How does a small helical protein grip a surface that mixes greasy methionines with charged side chains? It must cover the first without burying the second unpaired. Here a 70-residue minibinder faces that problem on a zinc-ribbon domain-containing protein from Alkaliphilus. Every structure and outcome below is computed, not measured.

Target: MSLMEKFMNSASKSAKTMGQKSSEMVEVGKLNMSINKKEDLIQERYEEIGKYVYARLKRYEFVSKEEIGHLITELNTLNRDIEELEKHVLNIKKIKYCTDCKLELEEEAAYCPLCGKLIRNG

Starting binder: DRLERLMEAYAELEEFYERQEAGYLELMREARRNGQPRLFREISRQYRRAERNKDIEIVALAQEIAREAQ

Predicted structure:
């Protein structure tokens, strides 16, 4: 019996299972794309703050919190939005998860491989 | 024939993401051991983004395989 045949049979079964749950997986994909876009916006806001602060300090000028306050507000909103979207993904995927490390775990895992925390999802 | 190519691509993609995950986890363990919390957070962010991208790509390819296999 060919190793290729065994490998292809395992991959085909996984793909068929994924396909049969396609509406849930499409929703996960949409949520993940939304999270990626918000993460990109967060990086852009970080860059805006960095460029502004650098330009002011290079000219020996002070930077107040109020000058960048709108960027801070946007960052806080984006982070909250991402947390909500991540909760939706977890609810759809129904997987073991270490909340401390934000690490997806295999079903048989008893503990987090990064922090050692005991995982008891039910 | 097309189904065979898709299944080979799926297997290669799974192997690639498994190796990528192992790399991220090792880097995260190292950053934690070395007391580098800022580095740990950045690697963790990159890891979570890689996992989201994996879900997007795997779903698309799995749907293609399922359609081809019927």
């Amino acid at each position: 019996m060919s190793l290729m045949e065994k490998f292809m049979n395992s991959a085909s079964k996984s793909a068929k299972t994924m396909g049969q749950k396609s509406s849930e997986m499409v929703e996960v994909g949409k949520l993940n794309m939304s999270i990626n876009k918000k993460e990109d916006l967060i990086q852009e806001r970080y860059e805006e703050i960095g460029k502004y602060v650098y330009a002011r300090l290079k000219r020996y000028e002070f930077v107040s919190k109020e000058e960048i306050g709108h960027l801070i507000t946007e960052l806080n909103t984006l982070n909250r939005d991402i947390e909500e979207l991540e909760k939706h993904v977890l609810n759809i995927k129904k997987i073991k998860y270490c909340t401390d490390c934000k690490l997806e775990l295999e079903e048989e895992a008893a503990y987090c491989p990064l922090c050692g925390k005991l995982i008891r999802n039910g | 024939d097309r189904l065979e190519r898709l299944m080979e691509a799926y297997a290669e993609l799974e192997e690639f993401y498994e190796r990528q995950e192992a790399g991220y986890l090792e880097l995260m363990r190292e950053a934690r051991r070395n007391g580098q919390p800022r580095l740990f957070r950045e690697i963790s962010r990159q890891y979570r983004r890689a996992e989201r991208n994996k879900d997007i790509e795997i779903v698309a390819l799995a749907q293609e395989i399922a359609r081809e296999a019927q």

Each variant is built on the incumbent, the best design so far. Mutations are always in the binder, and the residues they touch belong to the target.

## Variant 1

Problem: Y47 rests on target L103, V59 on M25, and E64 has no steady partner. Does Y47R+V59F+E64L raise predicted binding?

Solution: It does, and this becomes the incumbent. R47 keeps L103 and hydrogen-bonds to the K102 backbone, F59 spreads across M18, S22, M25 and V26, and L64 stays unengaged. Either the new bond or the broader packing could explain the gain.

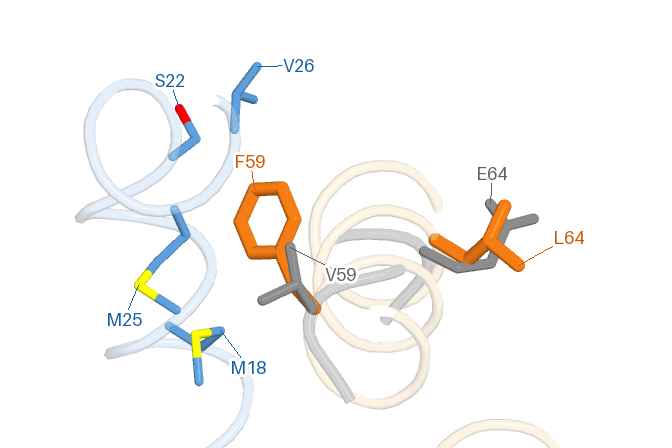
V59F and E64L with target M18, S22, M25 and V26; old side chains are gray, new ones orange and target residues blue. The close-ups each come from a single predicted structure, whose polar contacts are dashed; the text goes by what most predictions agree on, which may be fewer bonds.

## Variant 2

Problem: R48 lies against the like-charged target K102, R49 touches N36 and forms salt bridges with E39 and D40, and E51 sits near E104. Is R48D+R49Y+E51H expected to bind better or worse than the incumbent?

Solution: Far worse, with no reliable docked arrangement. Losing R49's salt bridges may outweigh any relief from repulsion.

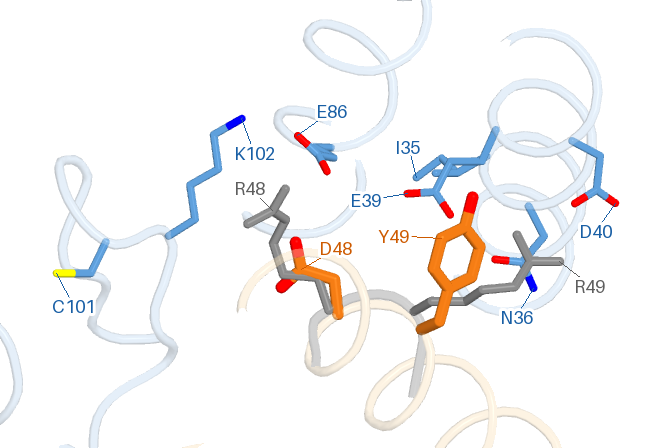
R48D and R49Y, overlaid on the earlier pose, near target N36, E39, D40 and K102.

## Variant 3

Problem: R32 hydrogen-bonds to the backbone of target L114, and R49 pairs with E39 and D40. Does R32L+R49K damage the modelled interface?

Solution: Yes, binding likely suffers badly, and the binder's placement becomes uncertain. Leucine's side chain cannot hydrogen-bond, and lysine may span two carboxylates less well than arginine.

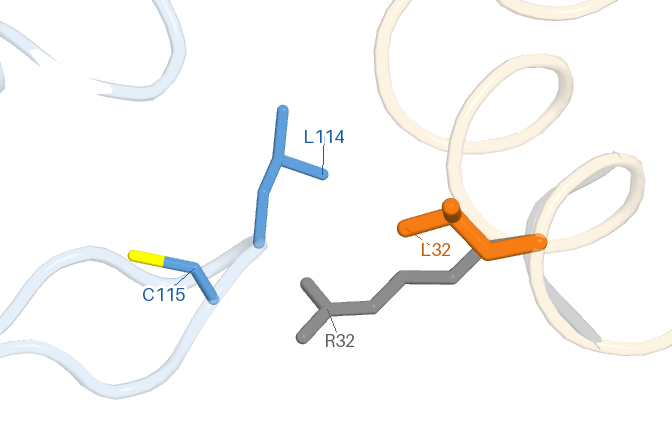
R32L, overlaid on the earlier pose, beside target L114 and C115.

## Variant 4

Problem: E51 sits near target E104, and A62 touches A15 and M18. Is the target predicted to be bound less tightly after E51Q+A62M?

Solution: No, more tightly, and both mutations carry forward. Neutral Q51 only grazes E104, while M62 reaches A11 and M25. The binder shifts, bringing its first helix onto target L3 and M4 while giving up contacts with V26 and A15. Less repulsion and a longer hydrophobic side chain may both help.

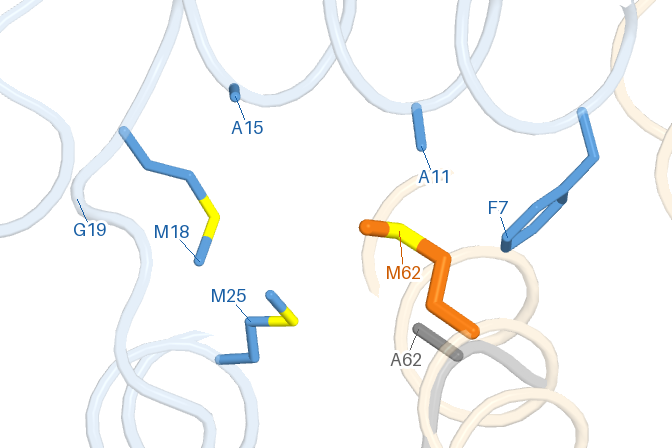
A62M among target F7, A11, A15, M18 and M25.

## Variant 5

Problem: E8 touches target L3, A11 grazes K6, and E14 hydrogen-bonds to S10. D55 bonds to N32 and pairs with K93, near E104. How does E8Q+A11V+E14F+D55E affect the computed favourability of binding?

Solution: It goes up, giving a new incumbent. Q8 keeps L3, V11 packs against K6 and F7, and F14 against S10 and K13. E55 retains the polar partners and adds M18. Binder Y10 also gains a hydrogen bond to S14, and binder E18 a salt bridge to K13. Fuller coverage of the target's N-terminal stretch plausibly contributes.

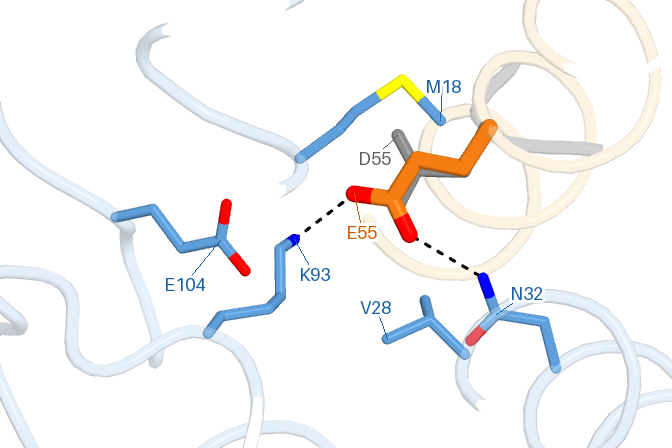
D55E with target M18, N32, K93 and E104.

## Variant 6

Problem: Y10 hydrogen-bonds to target S14, E55 pairs with K93, I56 touches N32 and M33, and F59 covers M25 and V26. Is Y10F+E55Y+I56M+F59W predicted to be favourable or unfavourable?

Solution: Strongly unfavourable, and no dependable complex emerges. A hydroxyl and a charge disappear, while the added bulk may crowd the second helix's contact face.

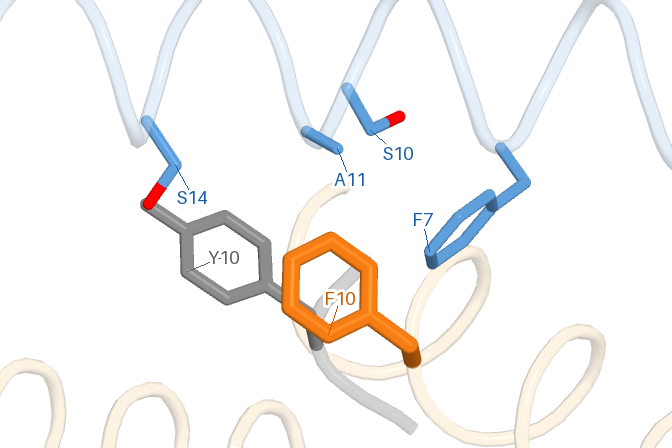
Y10F beside target F7, S10, A11 and S14.

## Variant 7

Problem: E4 touches target L3, R29 touches L114, and R49 engages N36, E39 and D40. Does E4Q+R29K+R49L raise predicted binding?

Solution: It doesn't; it lowers it sharply, leaving the docking unresolved. Leucine cannot pair with the two acids, which makes R49L the likeliest cause, though it is never tested alone.

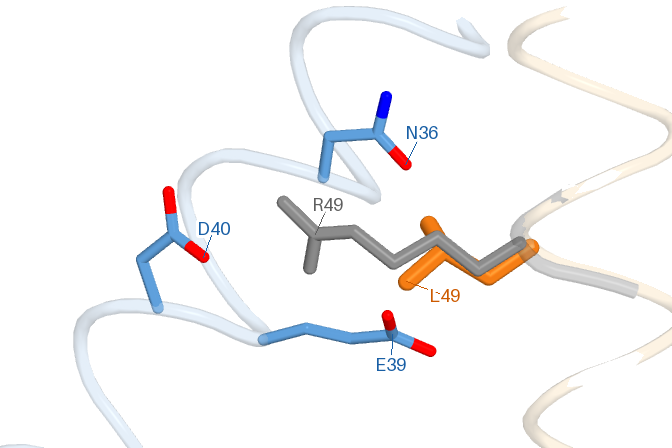
R49L, overlaid on the earlier pose, facing target N36, E39 and D40.

## Variant 8

Problem: E18 pairs with target K13, while E55 reaches M18, N32 and K93. Is E18D+E55D expected to bind better or worse than the incumbent?

Solution: Worse. D18 loses its salt bridge, and D55 keeps K93 but lets go of M18 and N32. The charges are unchanged, so aspartate's shorter reach is the probable reason.

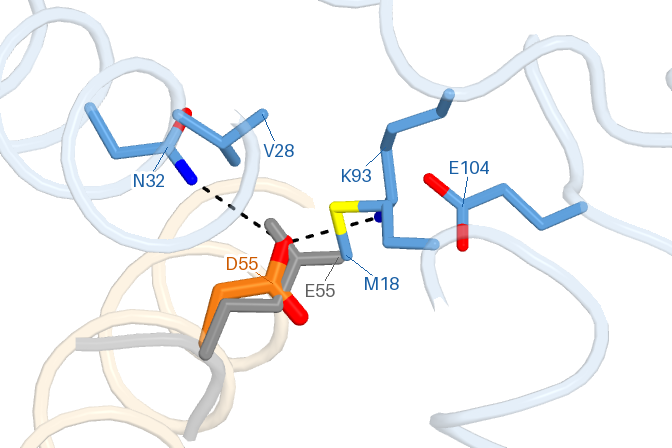
E55D with target M18, N32, K93 and E104.

## Variant 9

Problem: F14 lies on target S10 and K13, and E55 links M18, N32 and K93. Does F14Y+E55Y damage the modelled interface?

Solution: Yes, binding likely suffers severely. The binder docks differently, with Y14 on target G50, K51 and Y54, and Y55 on Q43, Y46 and E47. A large, uncharged ring may not suit the original site between N32 and K93.

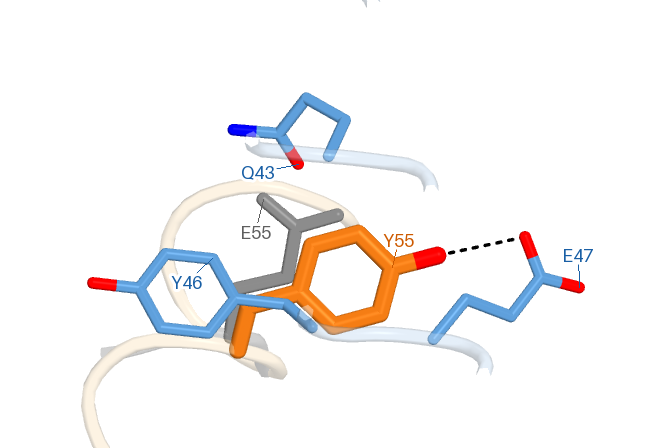
E55Y near target Q43, Y46 and E47, with the old binder overlaid on the new pose.

## Variant 10

Problem: V11 touches target K6 and F7. R52 lies along N32 and I35, hydrogen-bonds to N36 and pairs with E39. Is the target predicted to be bound less tightly after V11A+R52F?

Solution: Yes, much less tightly, with no trustworthy pose. Phenylalanine can replace neither of arginine's polar bonds, and alanine probably covers less of F7.

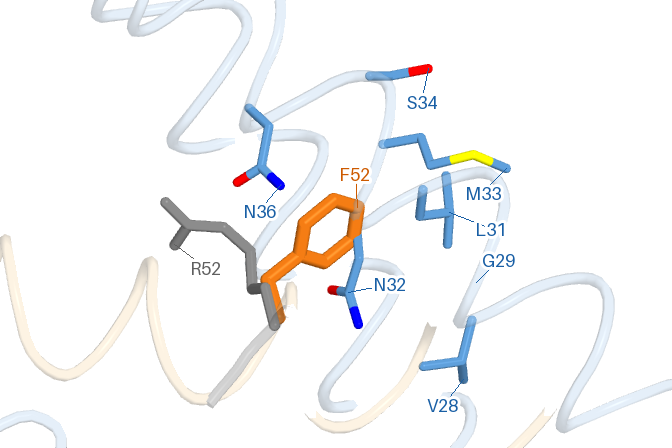
R52F, overlaid on the earlier pose, near target N32, M33 and N36.

## Variant 11

Problem: E4 touches target L3, L25 touches L114, and R47 bonds to the K102 backbone. How does E4I+L25V+R47L affect the computed favourability of binding?

Solution: It drops steeply. I4 only brushes L3, V25 brushes L103 and L114, and L47 brushes L103. Binder F40 picks up C101 and L114, and R48 pairs with E86, but these apparently cannot offset looser packing and the missing backbone bond.

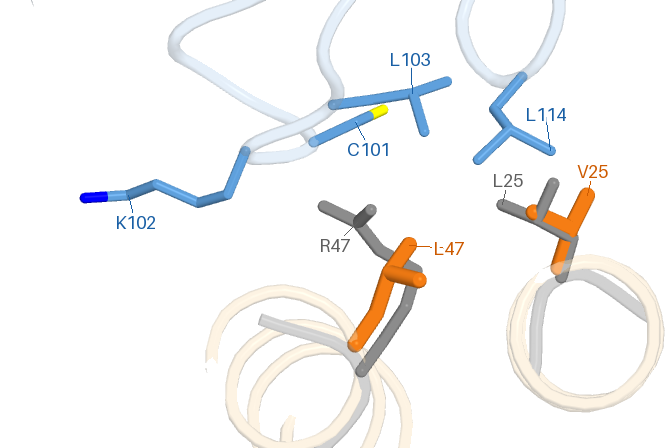
R47L and L25V beside target C101, K102, L103 and L114.

## Variant 12

Problem: R45 pairs with target E39, R47 bonds to the K102 backbone, E55 pairs with K93, and I56 touches N32 and M33. Is R45K+R47E+E55I+I56V predicted to be favourable or unfavourable?

Solution: Very unfavourable, and the binder finds no convincing position. E47 cannot donate arginine's hydrogen bond and I55 cannot pair with K93, so several polar anchors probably go together.

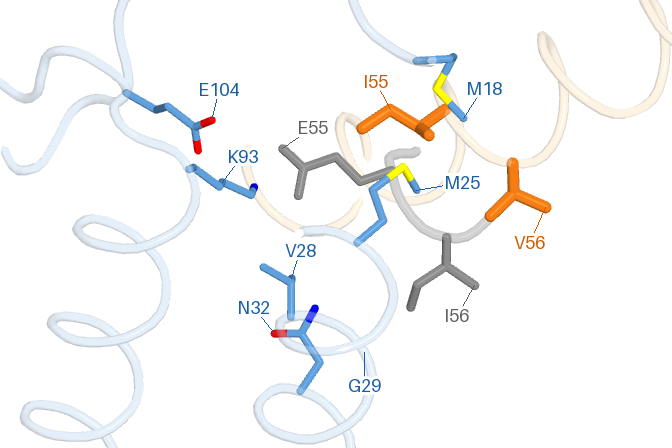
E55I and I56V among target M18, N32, K93 and E104.

## Variant 13

Problem: Y10 covers target F7, S10 and A11 and bonds to S14. M28 touches L114, and R47 bonds to the K102 backbone. Does Y10H+M28P+R47L raise predicted binding?

Solution: It doesn't; it lowers it greatly. H10 has no steady partner, and the first helix loses contacts with target K6, F7 and K13. P28 still touches L114, though proline may distort the helix. L47 packs against L103 and L114 but gives up the hydrogen bond.

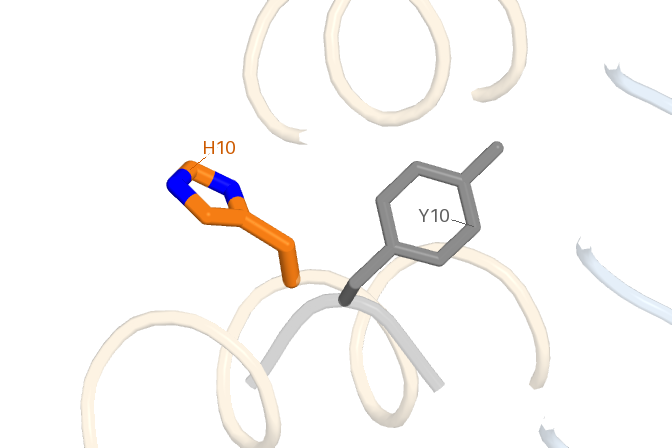
Y10H, with the old binder overlaid on the new pose and no target residue close enough to draw.

## Variant 14

Problem: E4 touches target L3, E55 reaches M18, N32 and K93, F59 covers M25 and V26, and Q63 has no steady partner. Is E4D+E55G+F59L+Q63L expected to bind better or worse than the incumbent?

Solution: Far worse, without a credible docking. Glycine is the main suspect, since it removes the salt bridge and tends to weaken helices.

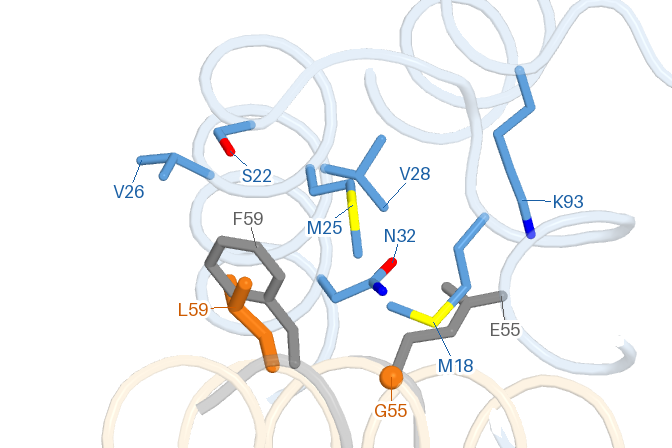
E55G and F59L, overlaid on the earlier pose, near target M18, M25, V26, N32 and K93.

## Variant 15

Problem: E4 touches target L3, M7 nestles among L3, M4 and F7, and I58 touches M18. Does E4Q+M7L+I58R damage the modelled interface?

Solution: Yes, binding likely suffers heavily, and the pose is indeterminate. Arginine brings charge to a methionine contact, and branched leucine may fit less well than flexible M7.

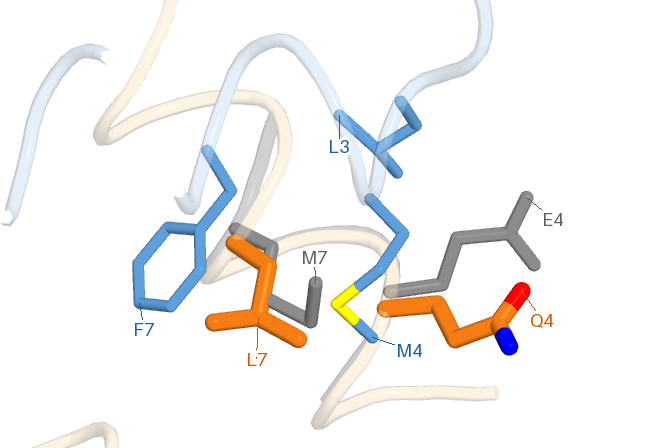
M7L and E4Q, overlaid on the earlier pose, beside target L3, M4 and F7.

## Variant 16

Problem: Y24 has no steady target contact, and R45 pairs with target E39. Is the target predicted to be bound less tightly after Y24K+R45K?

Solution: Yes, far less tightly. K24 remains unengaged, K45 scarcely reaches E39, and binder R49 loses its bond to the N36 backbone. These small changes hardly explain so large a drop; Y24 might support the binder's own fold.

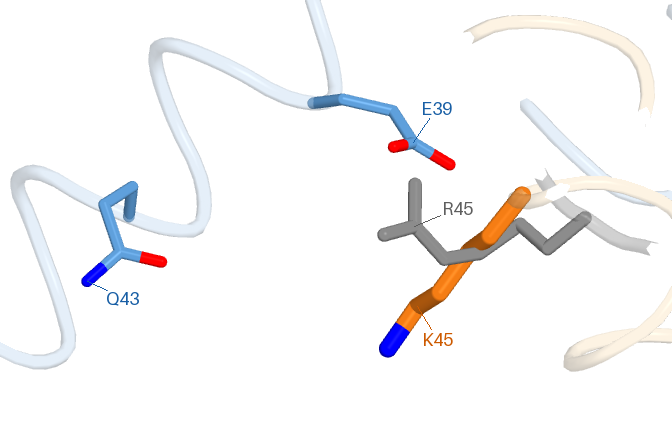
R45K near target E39 and Q43.

## Variant 17

Problem: F14 lies on target S10 and K13, E15 has no steady partner, and F59 covers M25 and V26. How does F14R+E15P+F59V affect the computed favourability of binding?

Solution: It is about the same, so the incumbent stays. R14 still touches K13, P15 stays unengaged, and V59 keeps both partners, although binder E18 loses its salt bridge. Neither aromatic ring appears essential.

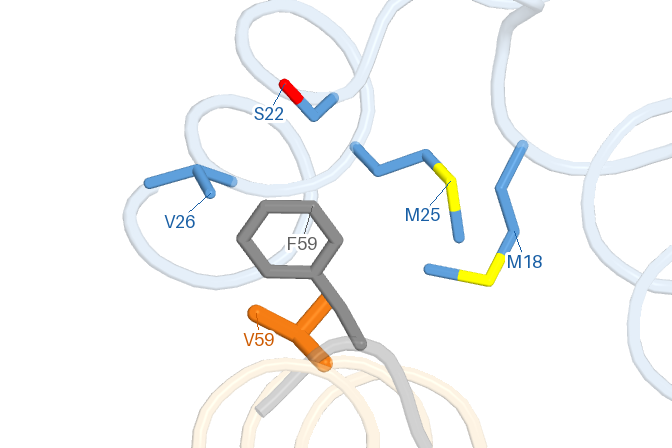
F59V with target M18, S22, M25 and V26.

## What this target wants

The best design is variant 5, carrying Y47R+V59F+E64L, E51Q+A62M and E8Q+A11V+E14F+D55E. Its modelled interface is confident, and it is predicted to bind far better than the start.

Final binder: DRLERLMQAYVELFEFYERQEAGYLELMREARRNGQPRLFREISRQRRRAQRNKEIEIFALMQLIAREAQ

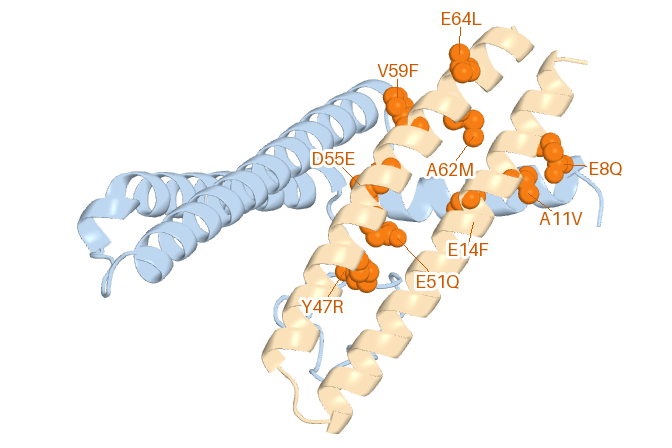
The final complex, with the target pale blue, the binder pale orange and side chains changed from the start as orange spheres.

Mutations always come in groups here, so individual preferences are inferences. The predictions favor binder arginines at 45, 49 and 52 against the target's N36, E39 and D40 patch, and at 47 against the K102 backbone. At binder position 55 they favor glutamate, which pairs with target K93 while reaching N32 and M18.

They also favor hydrophobic cover: binder M7, Y10, V11 and M62 around target F7, binder I56, I58 and F59 on the methionine-rich middle, and binder L25 and M28 on target L114. Positions 14 and 59 look comparatively forgiving.

The changes to avoid, going by these predictions, are replacing the interface arginines, even with lysine, shortening or neutralizing E55, and putting charge on hydrophobic contacts such as I58.